Mutating a nanobody against a Sneathia redoxin domain-containing protein

The target was a redoxin domain-containing protein from Sneathia.

Target sequence, possibly a single domain of the protein: MKVEFLGNPVTLTGTKLKVDDDFPDFRLIDSNFNKVTLNKTHGKRIFLTIPSLVTDTCSTEISKFKNYLKDKGITCYIISLDLPFVFTKLYTNINENIHFLSDVKYKNYGKATGTYIKELGILTRSVIIVDENNKVIYTEYLHEVSDEPDYENALKFI

Starting nanobody sequence: EVQLVESGGGVVQPGGSLRLSCAASGFTISGYDLYWYRQAAGIERELIASIDDEGVIDYVDSVKGRFTISRDNSENTMYLQMNSLRAEDTGLYYCTATLYDVEGEEYRAYKYWGQGTLVTVSS

Nothing here was measured; every structure and every effect on binding is a computed prediction.

The first mutant carried Y35Q, in CDR1, and its predicted effect on binding was strongly unfavorable. In the starting design, the nanobody's Tyr35 rested against Asn39 in a target helix. Glutamine is flexible and lacks a broad aromatic face, which may explain why the mutant could not be placed reliably on the target. The starting design remained the incumbent, the best design so far and the parent of each mutant until displaced.

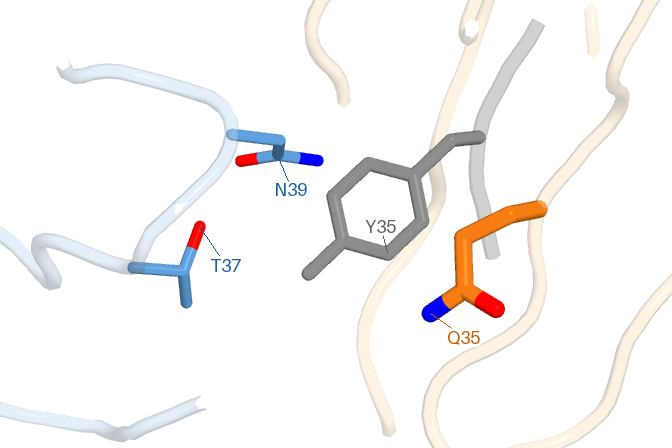
Y35Q is shown near target Thr37 and Asn39, with the old side chain gray, the new one orange and target residues blue. Here and below, any dashes link polar atoms that lie close in one sampled model; only those that persist from model to model count as bonds in the text.

When Y100F with G104D, both in CDR3, was set against the incumbent, the incumbent had a large advantage in predicted binding. Nanobody Tyr100 had packed against target Asp25, Phe26 and Arg27, and Gly104 had made a backbone hydrogen bond to the target's Lys111. No dependable complex emerged, and this pair alone could not show which mutation was responsible.

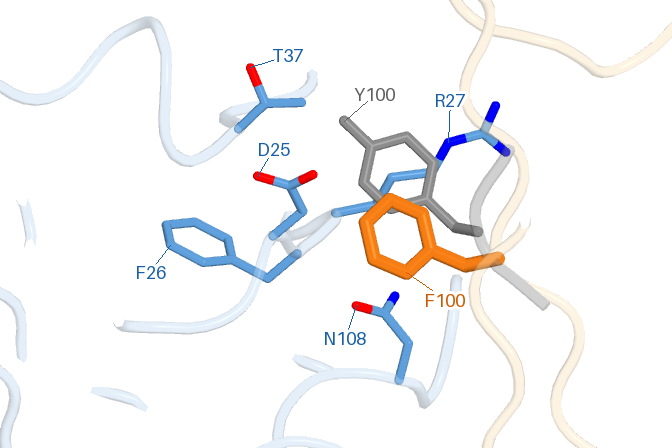
Y100F is shown with target Asp25, Phe26, Arg27, Thr37 and Asn108.

The effect of G104N, judged against the incumbent, was a reduction in predicted binding. The mutant's placement was uncertain, so the fate of the hydrogen bond to target Lys111 was unknown. Glycine can adopt backbone angles that strain most other residues, and the loop may have relied on that freedom.

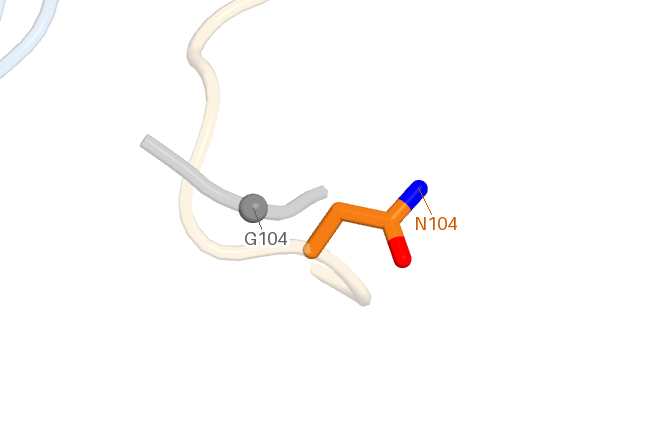
G104N is shown with no target residue near enough to draw.

For Y35P with E105L, the binding prediction was highly unfavorable. Nanobody Tyr35 had contacted target Asn39, while Glu105 in CDR3 had lain against target Thr13 and formed a salt bridge with Lys118. The mutant had no trustworthy binding mode. Proline can distort a strand and leucine cannot pair with a charge, so either could have contributed.

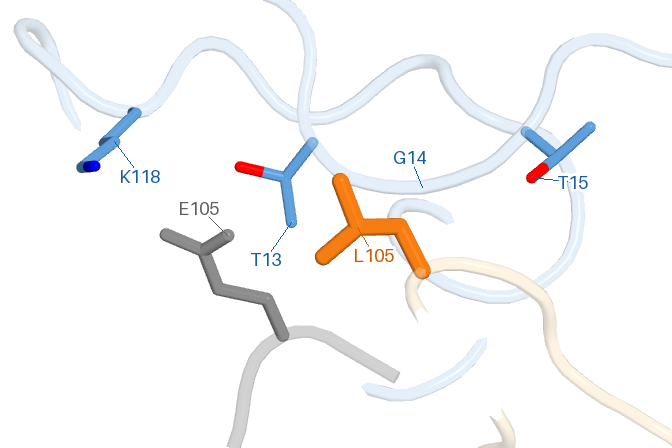
E105L is overlaid on the incumbent's pose near target Thr13 and Lys118.

Between the D33H, K111Y mutant and the incumbent, predicted binding heavily favored the incumbent. The nanobody's Asp33, in CDR1, had formed salt bridges with target Arg27 and Lys35, and its own Lys111, in CDR3, had paired with target Asp25. Removing complementary charges at both sites plausibly explained why no clear complex was found.

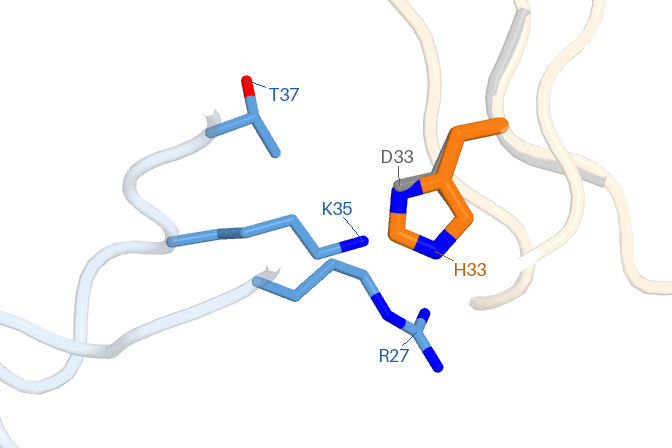
D33H is overlaid on the incumbent's pose near target Arg27, Lys35 and Thr37.

Relative to the incumbent, V102W with K111N greatly reduced computed binding. Val102, in CDR3, had packed against target Asn108 and made a backbone hydrogen bond to target Lys111. Tryptophan may have been too bulky there, while asparagine at nanobody position 111 could not keep the salt bridge to target Asp25. The modelled complex was too uncertain to distinguish these explanations.

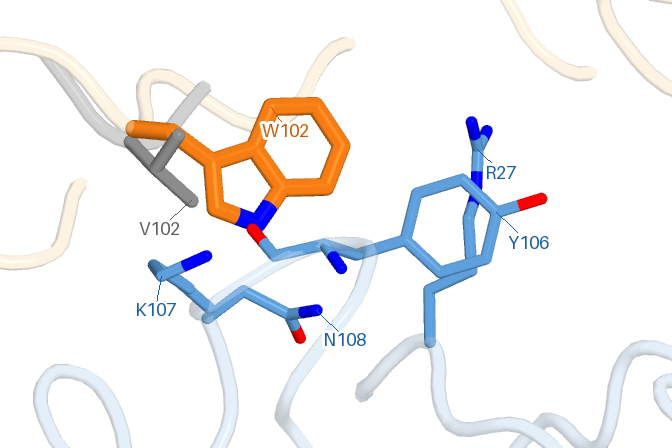
V102W is shown with target Arg27, Tyr106, Lys107 and Asn108.

The expected effect of Y35S with D53Y on binding was very unfavorable. Serine removed the ring that had met target Asn39, and tyrosine removed the CDR2 charge that had paired with target Arg27. The nanobody found no convincing position. The result agreed with Y35Q in suggesting that Tyr35 mattered, although the two mutations were not separated here.

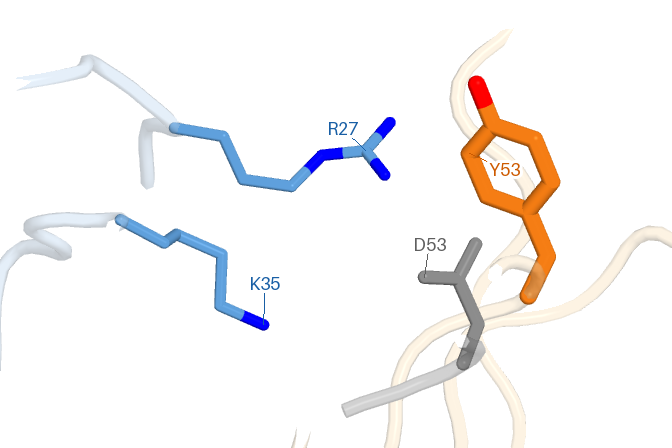
D53Y is shown with target Arg27 and Lys35.

Comparing D52L plus Y107F with the incumbent gave the incumbent a wide lead in predicted binding. Asp52, in CDR2, had both packed and formed a salt bridge with target Lys35. Tyr107, in CDR3, had hydrogen-bonded to the backbone of target Asp25 while lying against the target's helical Asn108, Lys111 and Ala112. Both replacements kept bulk but discarded a polar group, a possible reason why the mutant lacked a reliable placement.

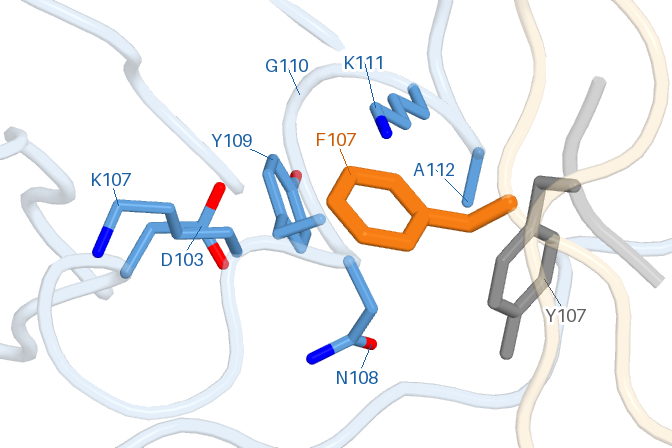
Y107F is overlaid on the incumbent's pose, with target residues including Asn108, Lys111 and Ala112.

The effect of Y100F alone, judged against the incumbent, was a large drop in modelled binding. Deleting only the hydroxyl of nanobody Tyr100 left no credible complex, so this mutation could have sufficed for the earlier loss with G104D. The contacts did not explain the result, since phenylalanine should also be able to pack against target Asp25, Phe26 and Arg27.

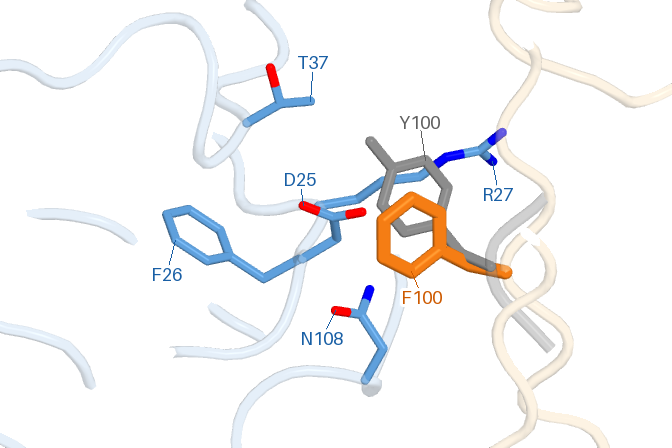
Y100F is shown beside target Asp25, Phe26, Arg27, Thr37 and Asn108.

For S50K with Y107G, the computed effect on binding was sharply unfavorable. Ser50, in CDR2, had only grazed target Lys40, and a lysine there risked repulsion between like charges. Glycine at nanobody position 107 removed both the packing ring and its hydrogen-bonding hydroxyl. Either could have left the binding geometry as poorly defined as it was.

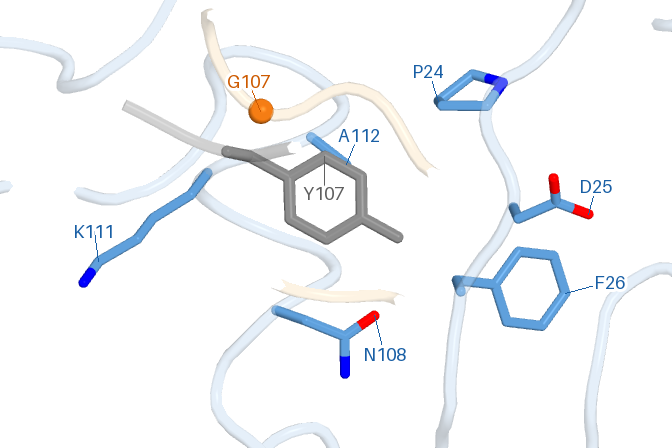
Y107G is overlaid on the incumbent's pose near target Asp25, Asn108, Lys111 and Ala112.

In the comparison of D52G plus V102W with the incumbent, the predicted binding advantage lay overwhelmingly with the incumbent. Glycine could supply neither the packing nor the charge that Asp52 had offered target Lys35, and tryptophan again replaced a compact valine beside target Asn108. With no dependable model of the complex, crowding remained only a possibility.

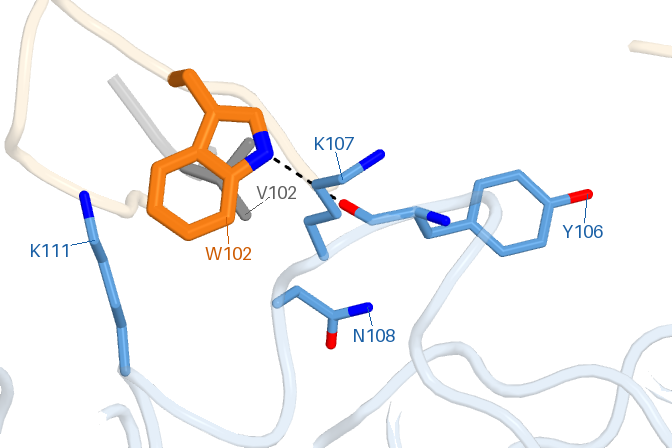
V102W is shown with target Tyr106, Lys107, Asn108 and Lys111.

Judged against the incumbent, D52F with D53Y reduced predicted binding. The new Phe52 packed against target Lys35 and the new Tyr53 against target Arg27, but the salt bridges of both aspartates were gone, as was that between nanobody Asp33 and target Lys35. Nanobody Glu54 gained a salt bridge to target Lys35 and a hydrogen bond to target Tyr106, and nanobody Asp58 gained packing against target Lys40. Aromatic rings could thus lie along these long basic side chains, but apparently did not make up for the lost charges.

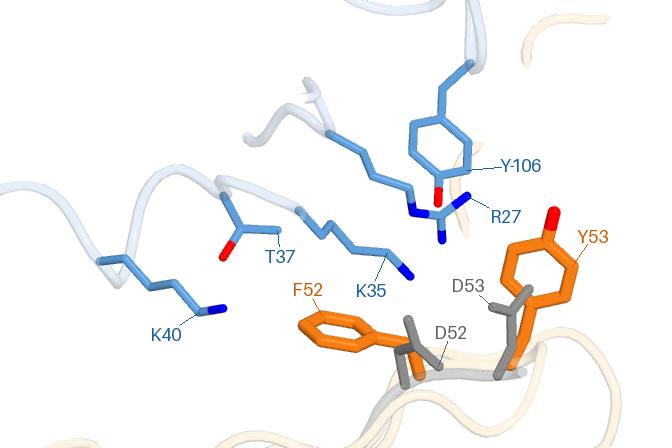
D52F and D53Y are shown with target Arg27, Lys35, Thr37, Lys40 and Tyr106.

The binding prediction for T98V with Y107F was strongly unfavorable. Thr98, in CDR3, had made no persistent target contact, whereas Tyr107 had hydrogen-bonded to the backbone of target Asp25. Loss of that bond was the more obvious suspect, but the mutant could not be positioned with confidence, and an effect of Val98 on loop shape could not be excluded.

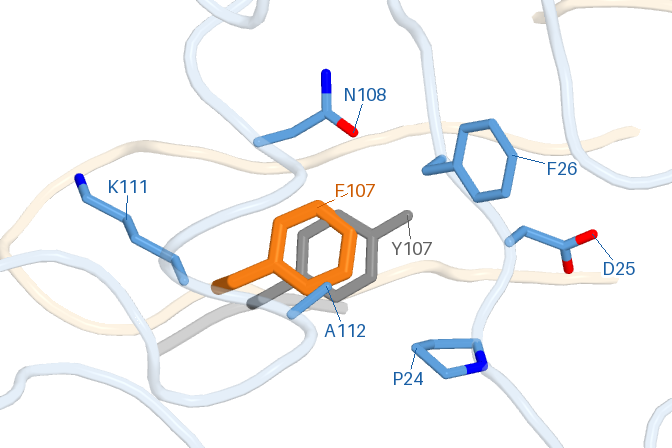
Y107F is shown with target Pro24, Asp25, Phe26, Asn108, Lys111 and Ala112.

When Y100L was set against the incumbent, the advantage in predicted binding went to the mutant. Leu100 kept the packing against target Asp25, Phe26 and Arg27 and also reached Asn108. Nanobody Tyr107 exchanged its contact with target Asn108 for one with Pro24, and nanobody Asp53 lost its salt bridge to target Arg27. The branched side chain may have fitted this surface more closely. Position 100 evidently required neither a ring nor a hydroxyl, which left the phenylalanine result unexplained. The Y100L mutant became the incumbent.

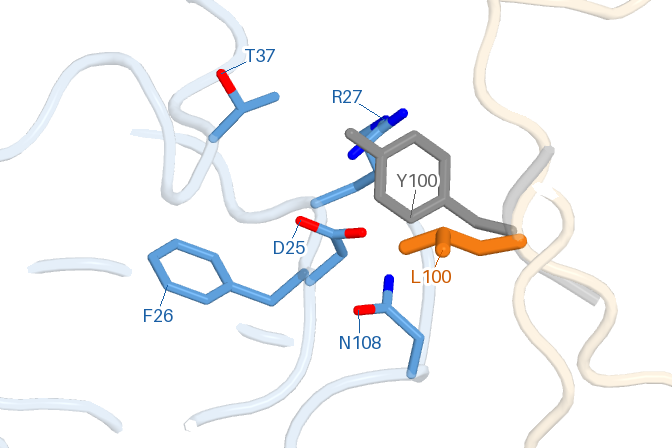
Y100L is shown with target Asp25, Phe26, Arg27, Thr37 and Asn108.

The effect of D33F, judged against this new incumbent, was a large reduction in expected binding. Nanobody Asp33 had paired with Arg27 and Lys35 on the target's strands, and its replacement left no well-defined complex. A large nonpolar ring probably suited this positively charged patch much less than a small carboxylate did.

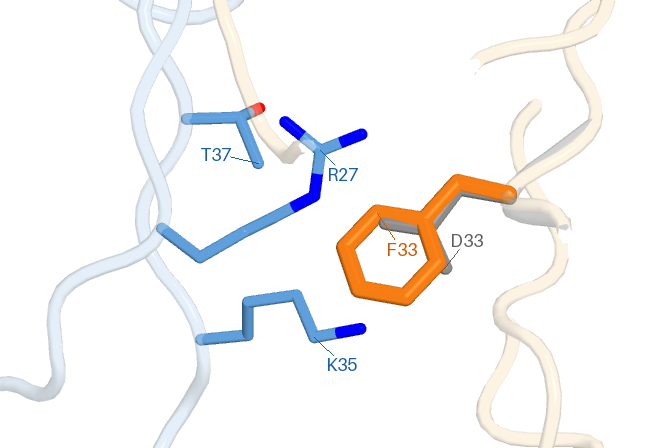
D33F is overlaid on the incumbent's pose near target Arg27, Lys35 and Thr37.

For L100Y with V102D, the predicted effect on binding was favorable. The restored Tyr100 packed against target Asp25, Phe26, Arg27 and Thr37, giving up Asn108, which nanobody Tyr107 touched again. Asp102 lost valine's backbone hydrogen bond to target Lys111, but kept the packing against target Asn108, added a hydrogen bond to it and formed a salt bridge with target Arg27. Meanwhile, nanobody Asp33, Glu54 and Glu105 lost their salt bridges to target Arg27, Lys105 and Lys118, respectively.

This mutant became the incumbent. Because it differed from the starting design only by V102D, the gain over the start belonged to that mutation, probably because a short acidic side chain could engage target Arg27 and Asn108 at once.

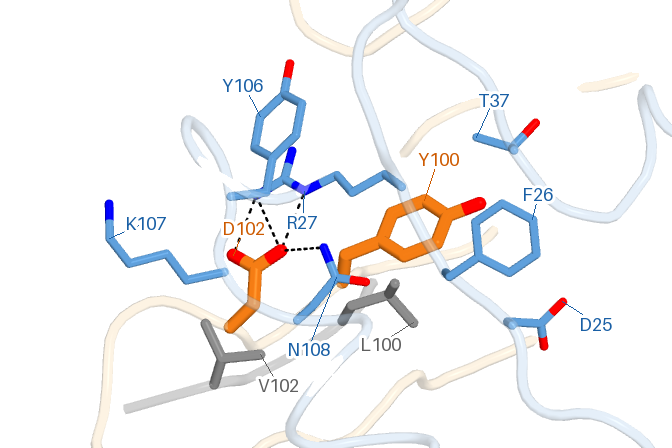
L100Y and V102D are shown with target residues including Asp25, Phe26, Arg27, Thr37 and Asn108.

Between the V56T, T98I mutant and the incumbent, predicted binding favored the mutant. Position 56, in CDR2, made no lasting target contact with either side chain. Ile98 just brushed target Asp25, where threonine had made no steady contact, and nanobody Tyr100 lost its packing against target Thr37. These contacts did not account for the gain, and neither mutation could be credited alone. Both were carried forward in the new incumbent.

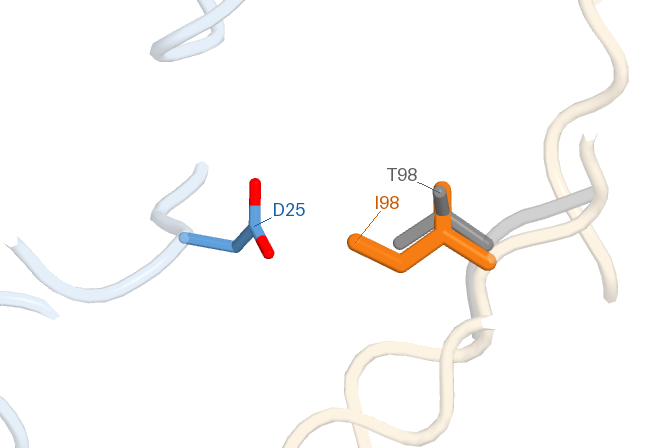
T98I is shown with target Asp25.

The effect of E105D with Y107F, judged against the incumbent, was a reduction in computed binding. Nanobody Glu105 had by now only skimmed target Lys111 and Lys118, and Asp105 made similarly faint contact with these and Thr13. Phe107 packed against target Asp25, Asn108, Lys111 and Ala112 but lacked tyrosine's hydrogen bond to the Asp25 backbone. That loss was the likelier cause, since every mutant containing Y107F fell behind, although it was never tested alone.

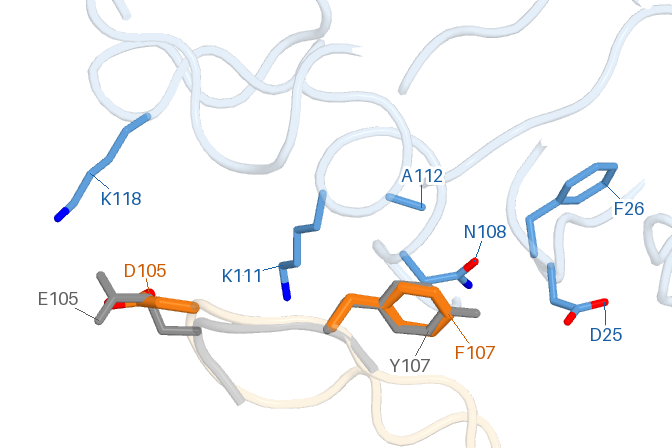
Y107F and E105D are shown with target Asp25, Phe26, Asn108, Lys111, Ala112 and Lys118.

The best design overall therefore carried V56T, T98I and V102D. It was predicted to bind far better than the starting nanobody, and its interface was modelled with confidence.

Final nanobody sequence: EVQLVESGGGVVQPGGSLRLSCAASGFTISGYDLYWYRQAAGIERELIASIDDEGTIDYVDSVKGRFTISRDNSENTMYLQMNSLRAEDTGLYYCTAILYDDEGEEYRAYKYWGQGTLVTVSS

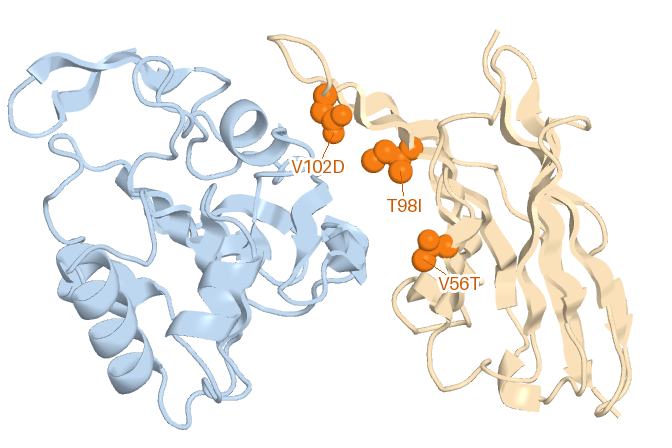
The whole final complex is shown with the target pale blue, the nanobody pale orange and the side chains that differ from the start as orange spheres.

The predictions favored a binder that met this target's basic residues with short acidic side chains. In the final model, nanobody Asp33, Asp52 and Asp53 paired with target Lys35, Asp58 with target Lys40, and Asp102 with target Arg27, while Asp102 also hydrogen-bonded to target Asn108. The nanobody's Lys111 supplied the opposite charge for target Asp25.

Around these charges, the favored design kept Tyr35 and the framework residues Tyr37 and Leu47 against target Asn39, with Ser50 hydrogen-bonded to target Lys40. In CDR3, the predictions preferred glycine at 104 and a tyrosine at 107 that offered both packing and a hydrogen bond. Position 100 accepted tyrosine or leucine against target Asp25, Phe26 and Arg27, though leucine was never combined with Asp102. Thr56 and Ile98 helped as a pair despite scarcely meeting the target.

The predictions argued against glutamine at nanobody position 35, asparagine at 104 and phenylalanine at 33 or 100. On the weaker evidence of paired mutations, they also disfavored tryptophan at 102, removing the hydroxyl of Tyr107, and exchanging the charges at 52, 53 or 111 for neutral side chains.